# Side-chain swaps in an antibody Fv directed at OR486

Target, the synthetic construct OR486: MPSEEEEKRRAKQVAKEKILEQNPSSKVQVRRVQKQGNTIRVELEITENGKKTNITVEVEKQGNTFTVKRITETVGSLEHHHHHH

Starting Fv: VH: DVQLQESGPSLVKPSQTLSLTCSVTGDSITSDDWSWIRKFPGNRLEYMGYVDTDGNTYYNPSLKSRISITRDTSKNQYYLDLNSVTTEDTATYYCANDHLEYWGQGTLVTVSA VL: DIVLTQSPATLSVTPGNSVSLSCRASQSVERSLHWYQQKSHESPRLLIKYASYSESGIPSRFRGRGRGTRFRLSINSVETEDFGMYFCQQDLVSPDTFGGGTKLEIK

Folding the sequences together gives this model.
Amino acid sequence: MPSEEEEKRRAKQVAKEKILEQNPSSKVQVRRVQKQGNTIRVELEITENGKKTNITVEVEKQGNTFTVKRITETVGSLEHHHHHH
Amino acid sequence: DVQLQESGPSLVKPSQTLSLTCSVTGDSITSDDWSWIRKFPGNRLEYMGYVDTDGNTYYNPSLKSRISITRDTSKNQYYLDLNSVTTEDTATYYCANDHLEYWGQGTLVTVSA
Amino acid sequence: DIVLTQSPATLSVTPGNSVSLSCRASQSVERSLHWYQQKSHESPRLLIKYASYSESGIPSRFRGRGRGTRFRLSINSVETEDFGMYFCQQDLVSPDTFGGGTKLEIK
């Protein structure tokens, strides 16, 4: 079983690559990583054309596989859920 | 914009501790992972380790018994300590953020008697 | 540790010509392979992240491709400012490792 540090590292990599897939010209910075059971929440700040957007990517660990389960965009004080595989 | 600057001695004697500081501006050090990388004579790069947003560390196993990475969030700085250095630790040392997007300018540290 | 083998070690090119640099991993690194440029007396500069995504501000003449164990960095119409060292780096499997570099020099 990977350590918590390795799990967080894998979750960050999966999340950043997923966001770059959808936003290839963006700059993506990880702001916070939190583990809750088999779910790892990766909070990202995305900069595109000078505008900053906060995104939370939920990554689920199943064995050695890390899969993006949900992407939530935060606009001001509101969260917007985006369905994603 | 994020900027990183290494500082510390350029000459260290064998068996001593090499201590370097990375000063970060343009972002809080609690908002990213922060790494140390070194480049040996002959252009070989080695990833040394990082400190994450929670203050936890990862170290390259080749250095694990000698390396310590710490941070001071009030100064927005993080640090490298490398114990028991030998001449084989002579290198240019770089600080960088996660995924190595921003690098400091590098500081050459020579280990000699 | 994952070994990244870069070839050729030195590549001589006349400005205006195009080149392709190779990086081969000893085991799959998926797409977690990144390319850096380092000119004399400068810090490394990230060019390409995750095999094929250009970092902001990188000229379009730099393009990356690959997945798994085989990766290439292409430079179309090499310019005089492109001469220097090029490194690949993987960060999928701890510890992170770098290739030995390719020196791009004027022919």

The site has a helical part, running from target Glu5 to Glu21, and a strand part, comprising target Lys27 to Val33 and Glu45, with a loop at Pro24 between them. Most of its side chains are charged or polar, although target Leu20, Val30 and Val33 offer nonpolar surface. The starting light chain lies mainly against the helix, while the heavy chain spans helix and strand.

All structures and binding changes described here are computed predictions, not observations. Residues are numbered sequentially along each chain, without an antibody numbering scheme. Each design is made from, and compared with, the best one so far, called the parent.

## Light R31N + Y50I

Light R31N + Y50I gives a large loss in predicted affinity. In the parent, light Arg31 forms a salt bridge with target Glu17, and light Tyr50 lies against target Lys16, Glu17 and Leu20. The variant cannot be placed reliably, plausibly because it removes both a complementary charge and a broad ring from the same stretch of helix.

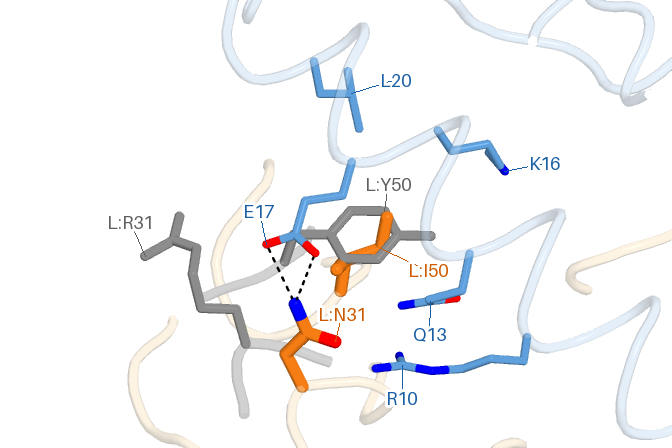
Light R31N + Y50I near target Lys16, Glu17 and Leu20, with old side chains gray, new ones orange and target residues blue. Throughout, dashed lines are the polar contacts of just the one model drawn; the description keeps to bonds found in a majority of the models.

## Heavy S31R + D32G

With heavy S31R + D32G, the complex is predicted to form more readily, and this design becomes the parent. Heavy Arg31 rests against target Arg31, as the serine did, despite their like charges. Heavy Asp32 only grazed target Gln29, and the glycine grazes target Val30 and Arg31.

Elsewhere, light Lys49 gains a hydrogen bond to the target Ser26 backbone, light Glu55 pairs with target Lys27, and heavy Tyr58 meets target Glu5, while heavy Tyr102 loses its bond to target Lys27. The Fv may have settled differently, but neither swap can be credited alone.

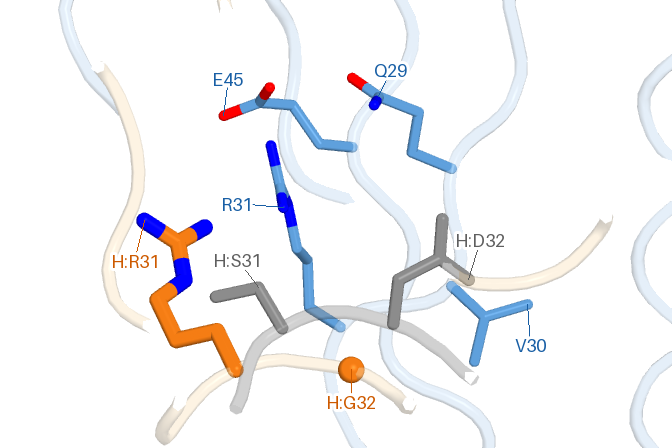
Heavy S31R + D32G near target Gln29, Val30, Arg31 and Glu45.

## Heavy D27W + light R31H

Carrying heavy D27W + light R31H, the Fv is predicted to bind worse than the parent. Heavy position 27 exchanges a salt bridge with target Arg31 for packing against target Gln29 and Glu45. Light His31 hydrogen-bonds to target Glu17 where arginine formed an ion pair. The added packing apparently fails to repay the lost charge pairing.

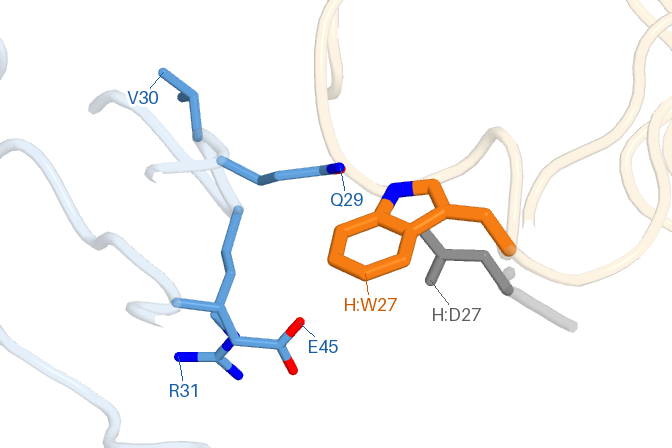
Heavy D27W near target Gln29, Arg31 and Glu45.

## Heavy D33Y

Evaluated against the target, heavy D33Y shows a gain in predicted affinity and is carried forward. The aspartate's salt bridge with target Lys12 gives way to a ring lying on target Val30 and Val33. Heavy Thr53 and Asp98 gain hydrogen bonds to the backbones of target Arg31 and Val30, respectively, and heavy Asp54 pairs with target Arg32. Covering the valines probably helps seat the heavy chain along the strand.

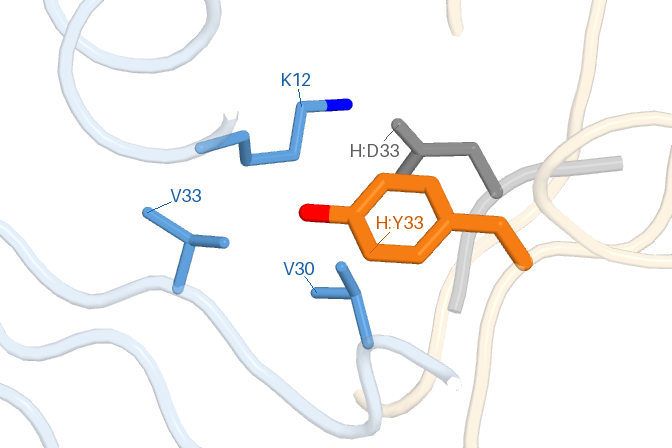
Heavy D33Y near target Lys12, Val30 and Val33.

## Heavy T53Y

Heavy T53Y leaves predicted affinity about level and is not kept. Both residues contact target Arg32, but the hydrogen bond to the target backbone moves from Arg31 to Val33. Heavy Tyr33 loses target Val33, and heavy Asp98 loses target Val30, which may offset whatever the ring adds.

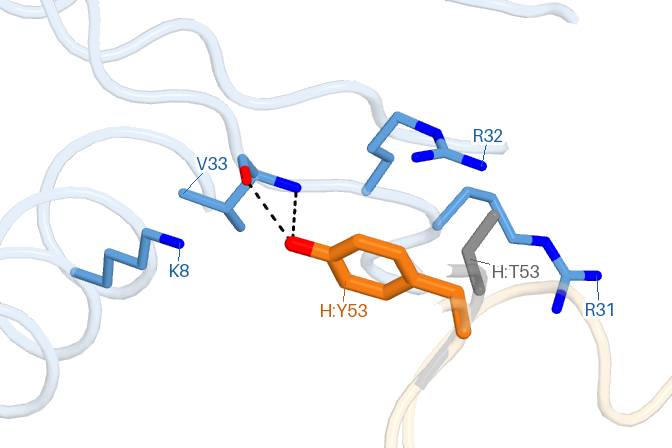
Heavy T53Y near target Arg31, Arg32 and Val33.

## Heavy H99W + light D91W

With heavy H99W + light D91W, the modelled complex forms far less readily. Heavy Trp99 still touches target Lys16 but lacks the histidine's hydrogen bond, while light position 91 keeps its backbone bond to target Arg9. Heavy Asp98 leaves target Val30, and heavy Glu101 no longer pairs with target Lys27, suggesting that the added bulk displaces CDR-H3.

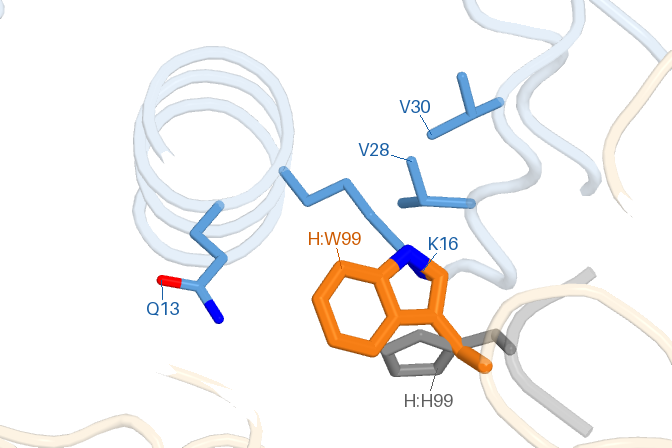
Heavy H99W near target Gln13, Lys16, Val28 and Val30.

## Heavy R31K + G32E + Y102N + light R31I

Carrying heavy R31K + G32E + Y102N + light R31I, the Fv is expected to bind far worse. In the parent, heavy Arg31 pairs with target Glu45, light Arg31 pairs with target Glu17, and heavy Gly32 bonds backbone to backbone with target Arg31. Heavy Tyr102 hardly reaches the target. Glutamate may obstruct the close approach that glycine allows, but the variant has no dependable pose in which to check this.

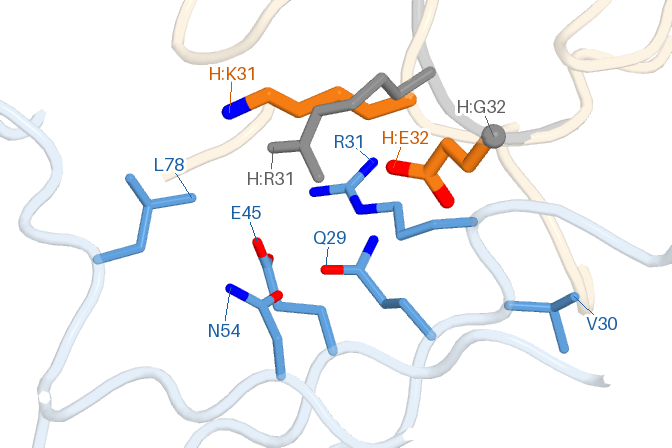
Heavy R31K + G32E, laid onto the parent's pose, near target Val30, Arg31 and Glu45.

## Heavy R31E + E101D

Against the target, heavy R31E + E101D shows a loss in computed affinity. Heavy Glu31 still touches target Arg31 but gives up a backbone hydrogen bond to it, along with the salt bridge to target Glu45. Heavy Asp101 preserves the pairing with target Lys27, while heavy Asp98 loses target Val30. An acid looks complementary to target Arg31, yet nearby target Glu45 may disfavor it.

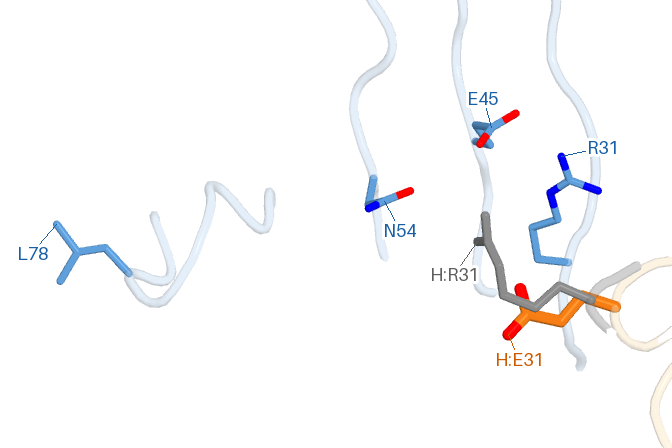
Heavy R31E near target Arg31 and Glu45.

## Heavy D27S + Y33K

Heavy D27S + Y33K brings a large drop in predicted affinity. Serine removes the charge that paired with target Arg31, and lysine replaces the ring covering target Val30 and Val33. Both swaps make the loop more positive beside a basic strand, a possible reason that no reliable complex emerges.

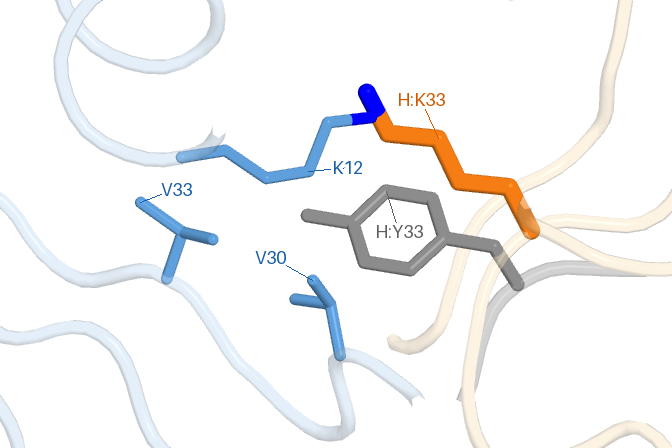
Heavy Y33K near target Lys12, Val30 and Val33.

## Heavy G26I + light L92V

With heavy G26I + light L92V, the complex is predicted to form less readily. Light Leu92 rested on target Arg10, whereas the shorter valine only brushes the helix. Heavy position 26 makes no lasting contact in either form, although replacing glycine could alter the loop's shape. Heavy Asp98 also loses its hold on target Val30.

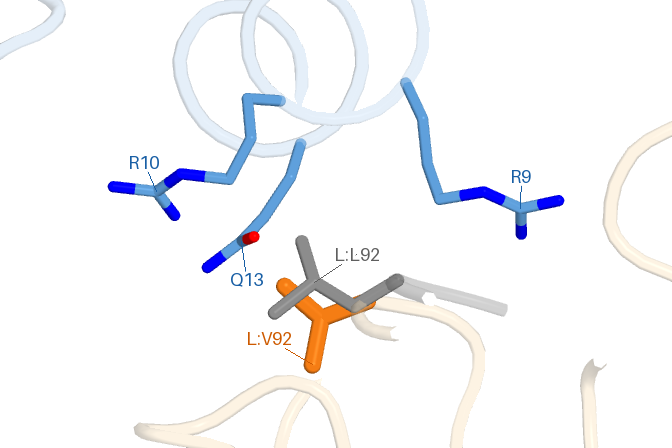
Light L92V near target Arg9, Arg10 and Gln13.

## Heavy D54G + Y58R + light V93I + S94Q

Carrying heavy D54G + Y58R + light V93I + S94Q, the Fv is predicted to bind far worse. The heavy swaps remove the acid paired with target Arg32 and the ring against target Glu5, while the parent's light Val93 and Ser94 only skim target Arg9. The variant's placement is uncertain, so the cause remains unresolved.

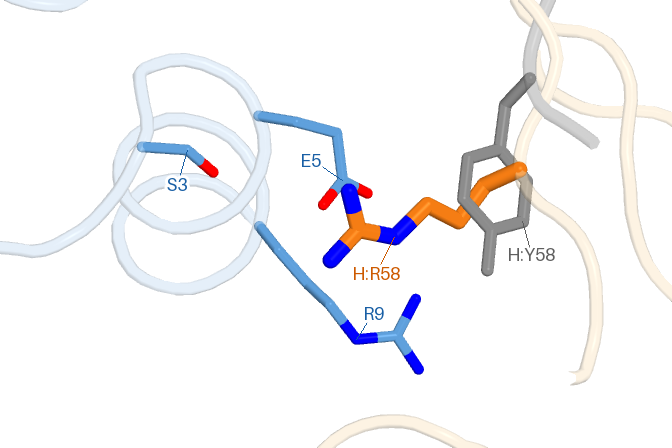
Heavy Y58R near target Ser3, Glu5 and Arg9.

## Heavy R31P + Y33V

Modelled against the target, heavy R31P + Y33V shows a large loss in affinity. Proline stays against target Arg31 but loses the backbone hydrogen bond there and the salt bridge to target Glu45. Valine scarcely reaches target Lys12 and Val30, suggesting that heavy position 33 needs reach as well as nonpolar character.

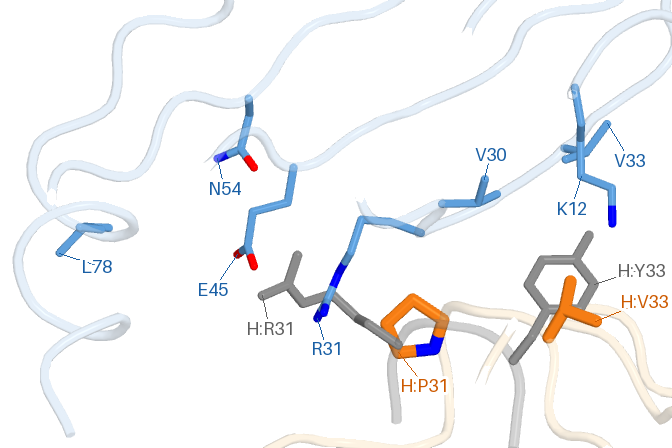
Heavy R31P + Y33V near target Val30, Arg31, Val33 and Glu45.

## Heavy T53Y + light L92Y

Heavy T53Y + light L92Y gives a gain in predicted affinity, and both swaps are kept. Heavy Tyr53 lies on target Arg32 and Val33, bonding to the backbone of Val33 instead of Arg31. Light Tyr92 retains the leucine's packing on target Arg10 and adds a hydrogen bond to it through its own backbone. Light Tyr53 gains target Glu21, although light Glu30 and Ser32 lose polar contacts with the helix.

Because heavy T53Y alone was neutral in the same parent, light L92Y appears to supply the gain, by itself or in cooperation with it.

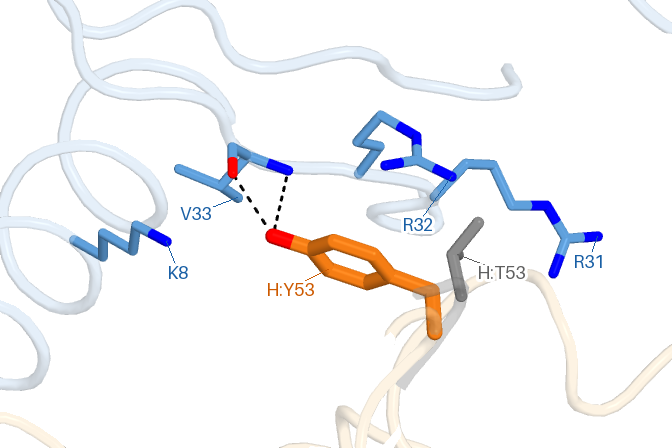
Heavy T53Y near target Lys8, Arg31, Arg32 and Val33.

## Heavy Y53Q + light R31N + Y53V + Y92T

With heavy Y53Q + light R31N + Y53V + Y92T, the complex is expected to form far less readily. The swaps strip rings from target Arg32, Leu20 and Arg10 and remove the charge facing target Glu17. No trustworthy pose results, and the loss cannot be assigned to any one position.

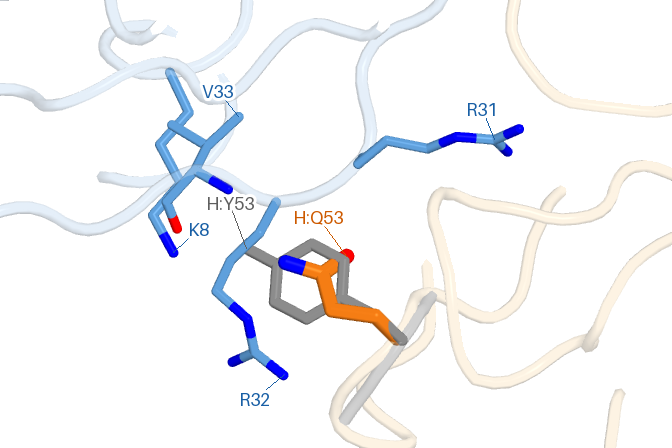
Heavy Y53Q, laid onto the parent's pose, near target Arg31, Arg32 and Val33.

## Heavy R31W + D54Q + Y58K + light D91W

Carrying heavy R31W + D54Q + Y58K + light D91W, the Fv is predicted to bind worse. Heavy Trp31 lies against target Arg31 and Arg32, and light Trp91 adds packing on target Gln13. However, the salt bridges to target Glu45 and Arg32 disappear, and heavy Gln54 and Lys58 find no steady partner. Extra surface again seems a poor exchange for paired charges.

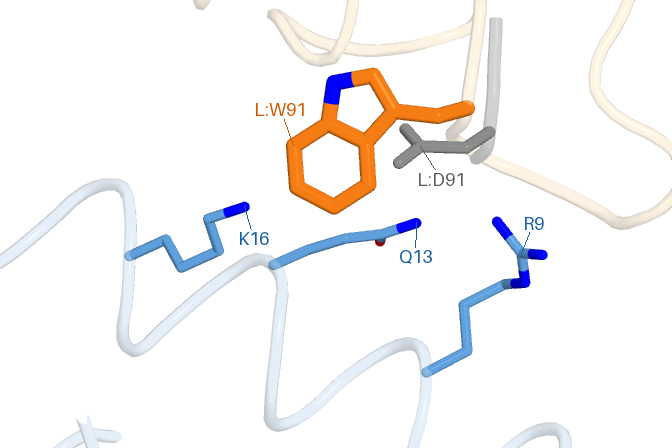
Light D91W near target Arg9, Gln13 and Lys16.

## Heavy D98E + H99S + light S32A + D91T

Against the target, heavy D98E + H99S + light S32A + D91T shows a gain in computed affinity and becomes the parent. Heavy Asp98 had only grazed target Val30. The longer glutamate packs against it, bonds to its backbone and forms a salt bridge with target Lys16, to which heavy position 99 no longer hydrogen-bonds.

Light Ala32, like the serine, hardly touches target Gln13, and light Thr91 keeps the backbone bond to target Arg9 but not to Gln13. Heavy Glu98 offers the most visible explanation, though no design isolates it.

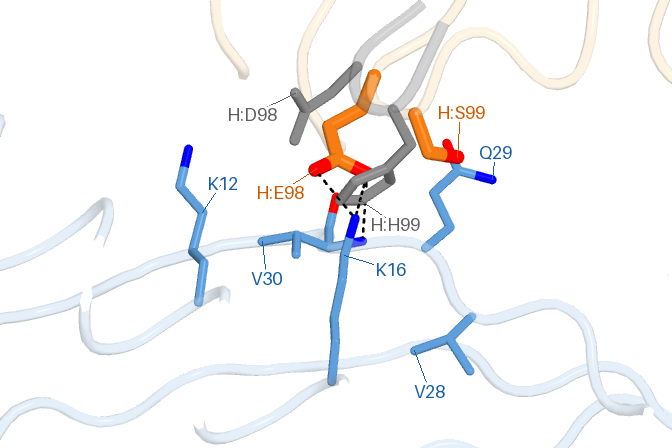
Heavy D98E + H99S near target Lys16, Val28 and Val30.

## Heavy D27E + Y53V + light Y53F + Y92D

Heavy D27E + Y53V + light Y53F + Y92D causes a large loss in predicted affinity. The swaps facing target Arg31 (heavy 27) and Leu20 (light 53) are conservative, whereas the others remove rings from target Arg32 and Arg10. Lost packing is a plausible cause, but the variant cannot be positioned with confidence.

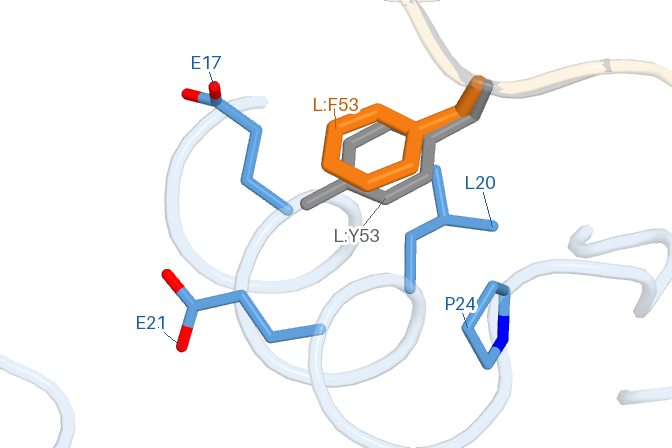
Light Y53F, laid onto the parent's pose, near target Leu20, Glu21 and Pro24.

## Heavy E98Q + E101Y + light Y92Q + S94Y

With heavy E98Q + E101Y + light Y92Q + S94Y, the modelled complex forms far less readily. Uncharged heavy Gln98 lets go of target Lys16 and Val30, and light Gln92 merely skims target Arg10 and Gln13. Heavy Tyr101 gains packing along target Lys27 to Gln29, as does light Tyr94 on target Glu5 and Arg9, but these additions apparently cannot compensate.

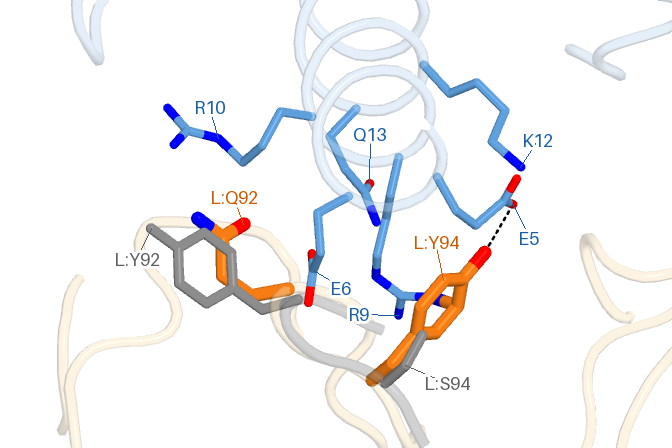
Light Y92Q + S94Y near target Glu5, Arg9, Arg10 and Gln13.

## Heavy S31R + D32G + D33Y + T53Y + D98E + H99S + light S32A + D91T + L92Y

The design with these accumulated swaps is the best overall. It is predicted to bind far better than the starting Fv, and its interface is modelled with confidence.

Final Fv: VH: DVQLQESGPSLVKPSQTLSLTCSVTGDSITRGYWSWIRKFPGNRLEYMGYVDYDGNTYYNPSLKSRISITRDTSKNQYYLDLNSVTTEDTATYYCANESLEYWGQGTLVTVSA VL: DIVLTQSPATLSVTPGNSVSLSCRASQSVERALHWYQQKSHESPRLLIKYASYSESGIPSRFRGRGRGTRFRLSINSVETEDFGMYFCQQTYVSPDTFGGGTKLEIK

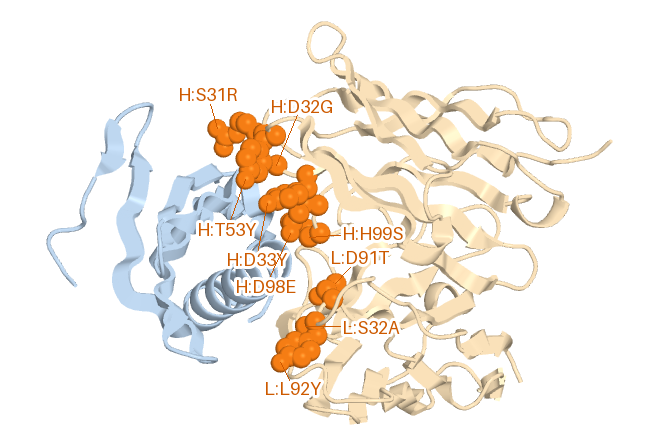
The whole final complex, with the target pale blue, the Fv pale orange and side chains that differ from the start as orange spheres.

Along the strand, the predictions favor close backbone contact and aromatic cover. Heavy Gly32 bonds to the backbone of target Arg31, heavy Tyr33 covers target Val30, and heavy Tyr53 lies on target Arg31 and Arg32. Of these, heavy Tyr33 has the clearest individual support. Arginine is favored at heavy 31 despite the neighboring like charge. Along the helix, the favored arrangement has light Tyr50 and Tyr53 around target Leu20, and light Tyr92 on target Arg10.

The predictions also favor matched charges: acids at heavy 27, 54 and 98 facing target Arg31, Arg32 and Lys16, respectively, with glutamate's reach at heavy 98, and light Arg31 facing target Glu17. They disfavor trading these pairs for bulk, replacing the contacting tyrosines with small or polar side chains, and crowding heavy 99 and light 91 with tryptophan. Most of these preferences rest on combined swaps, so they are firmer as a pattern than at any single position.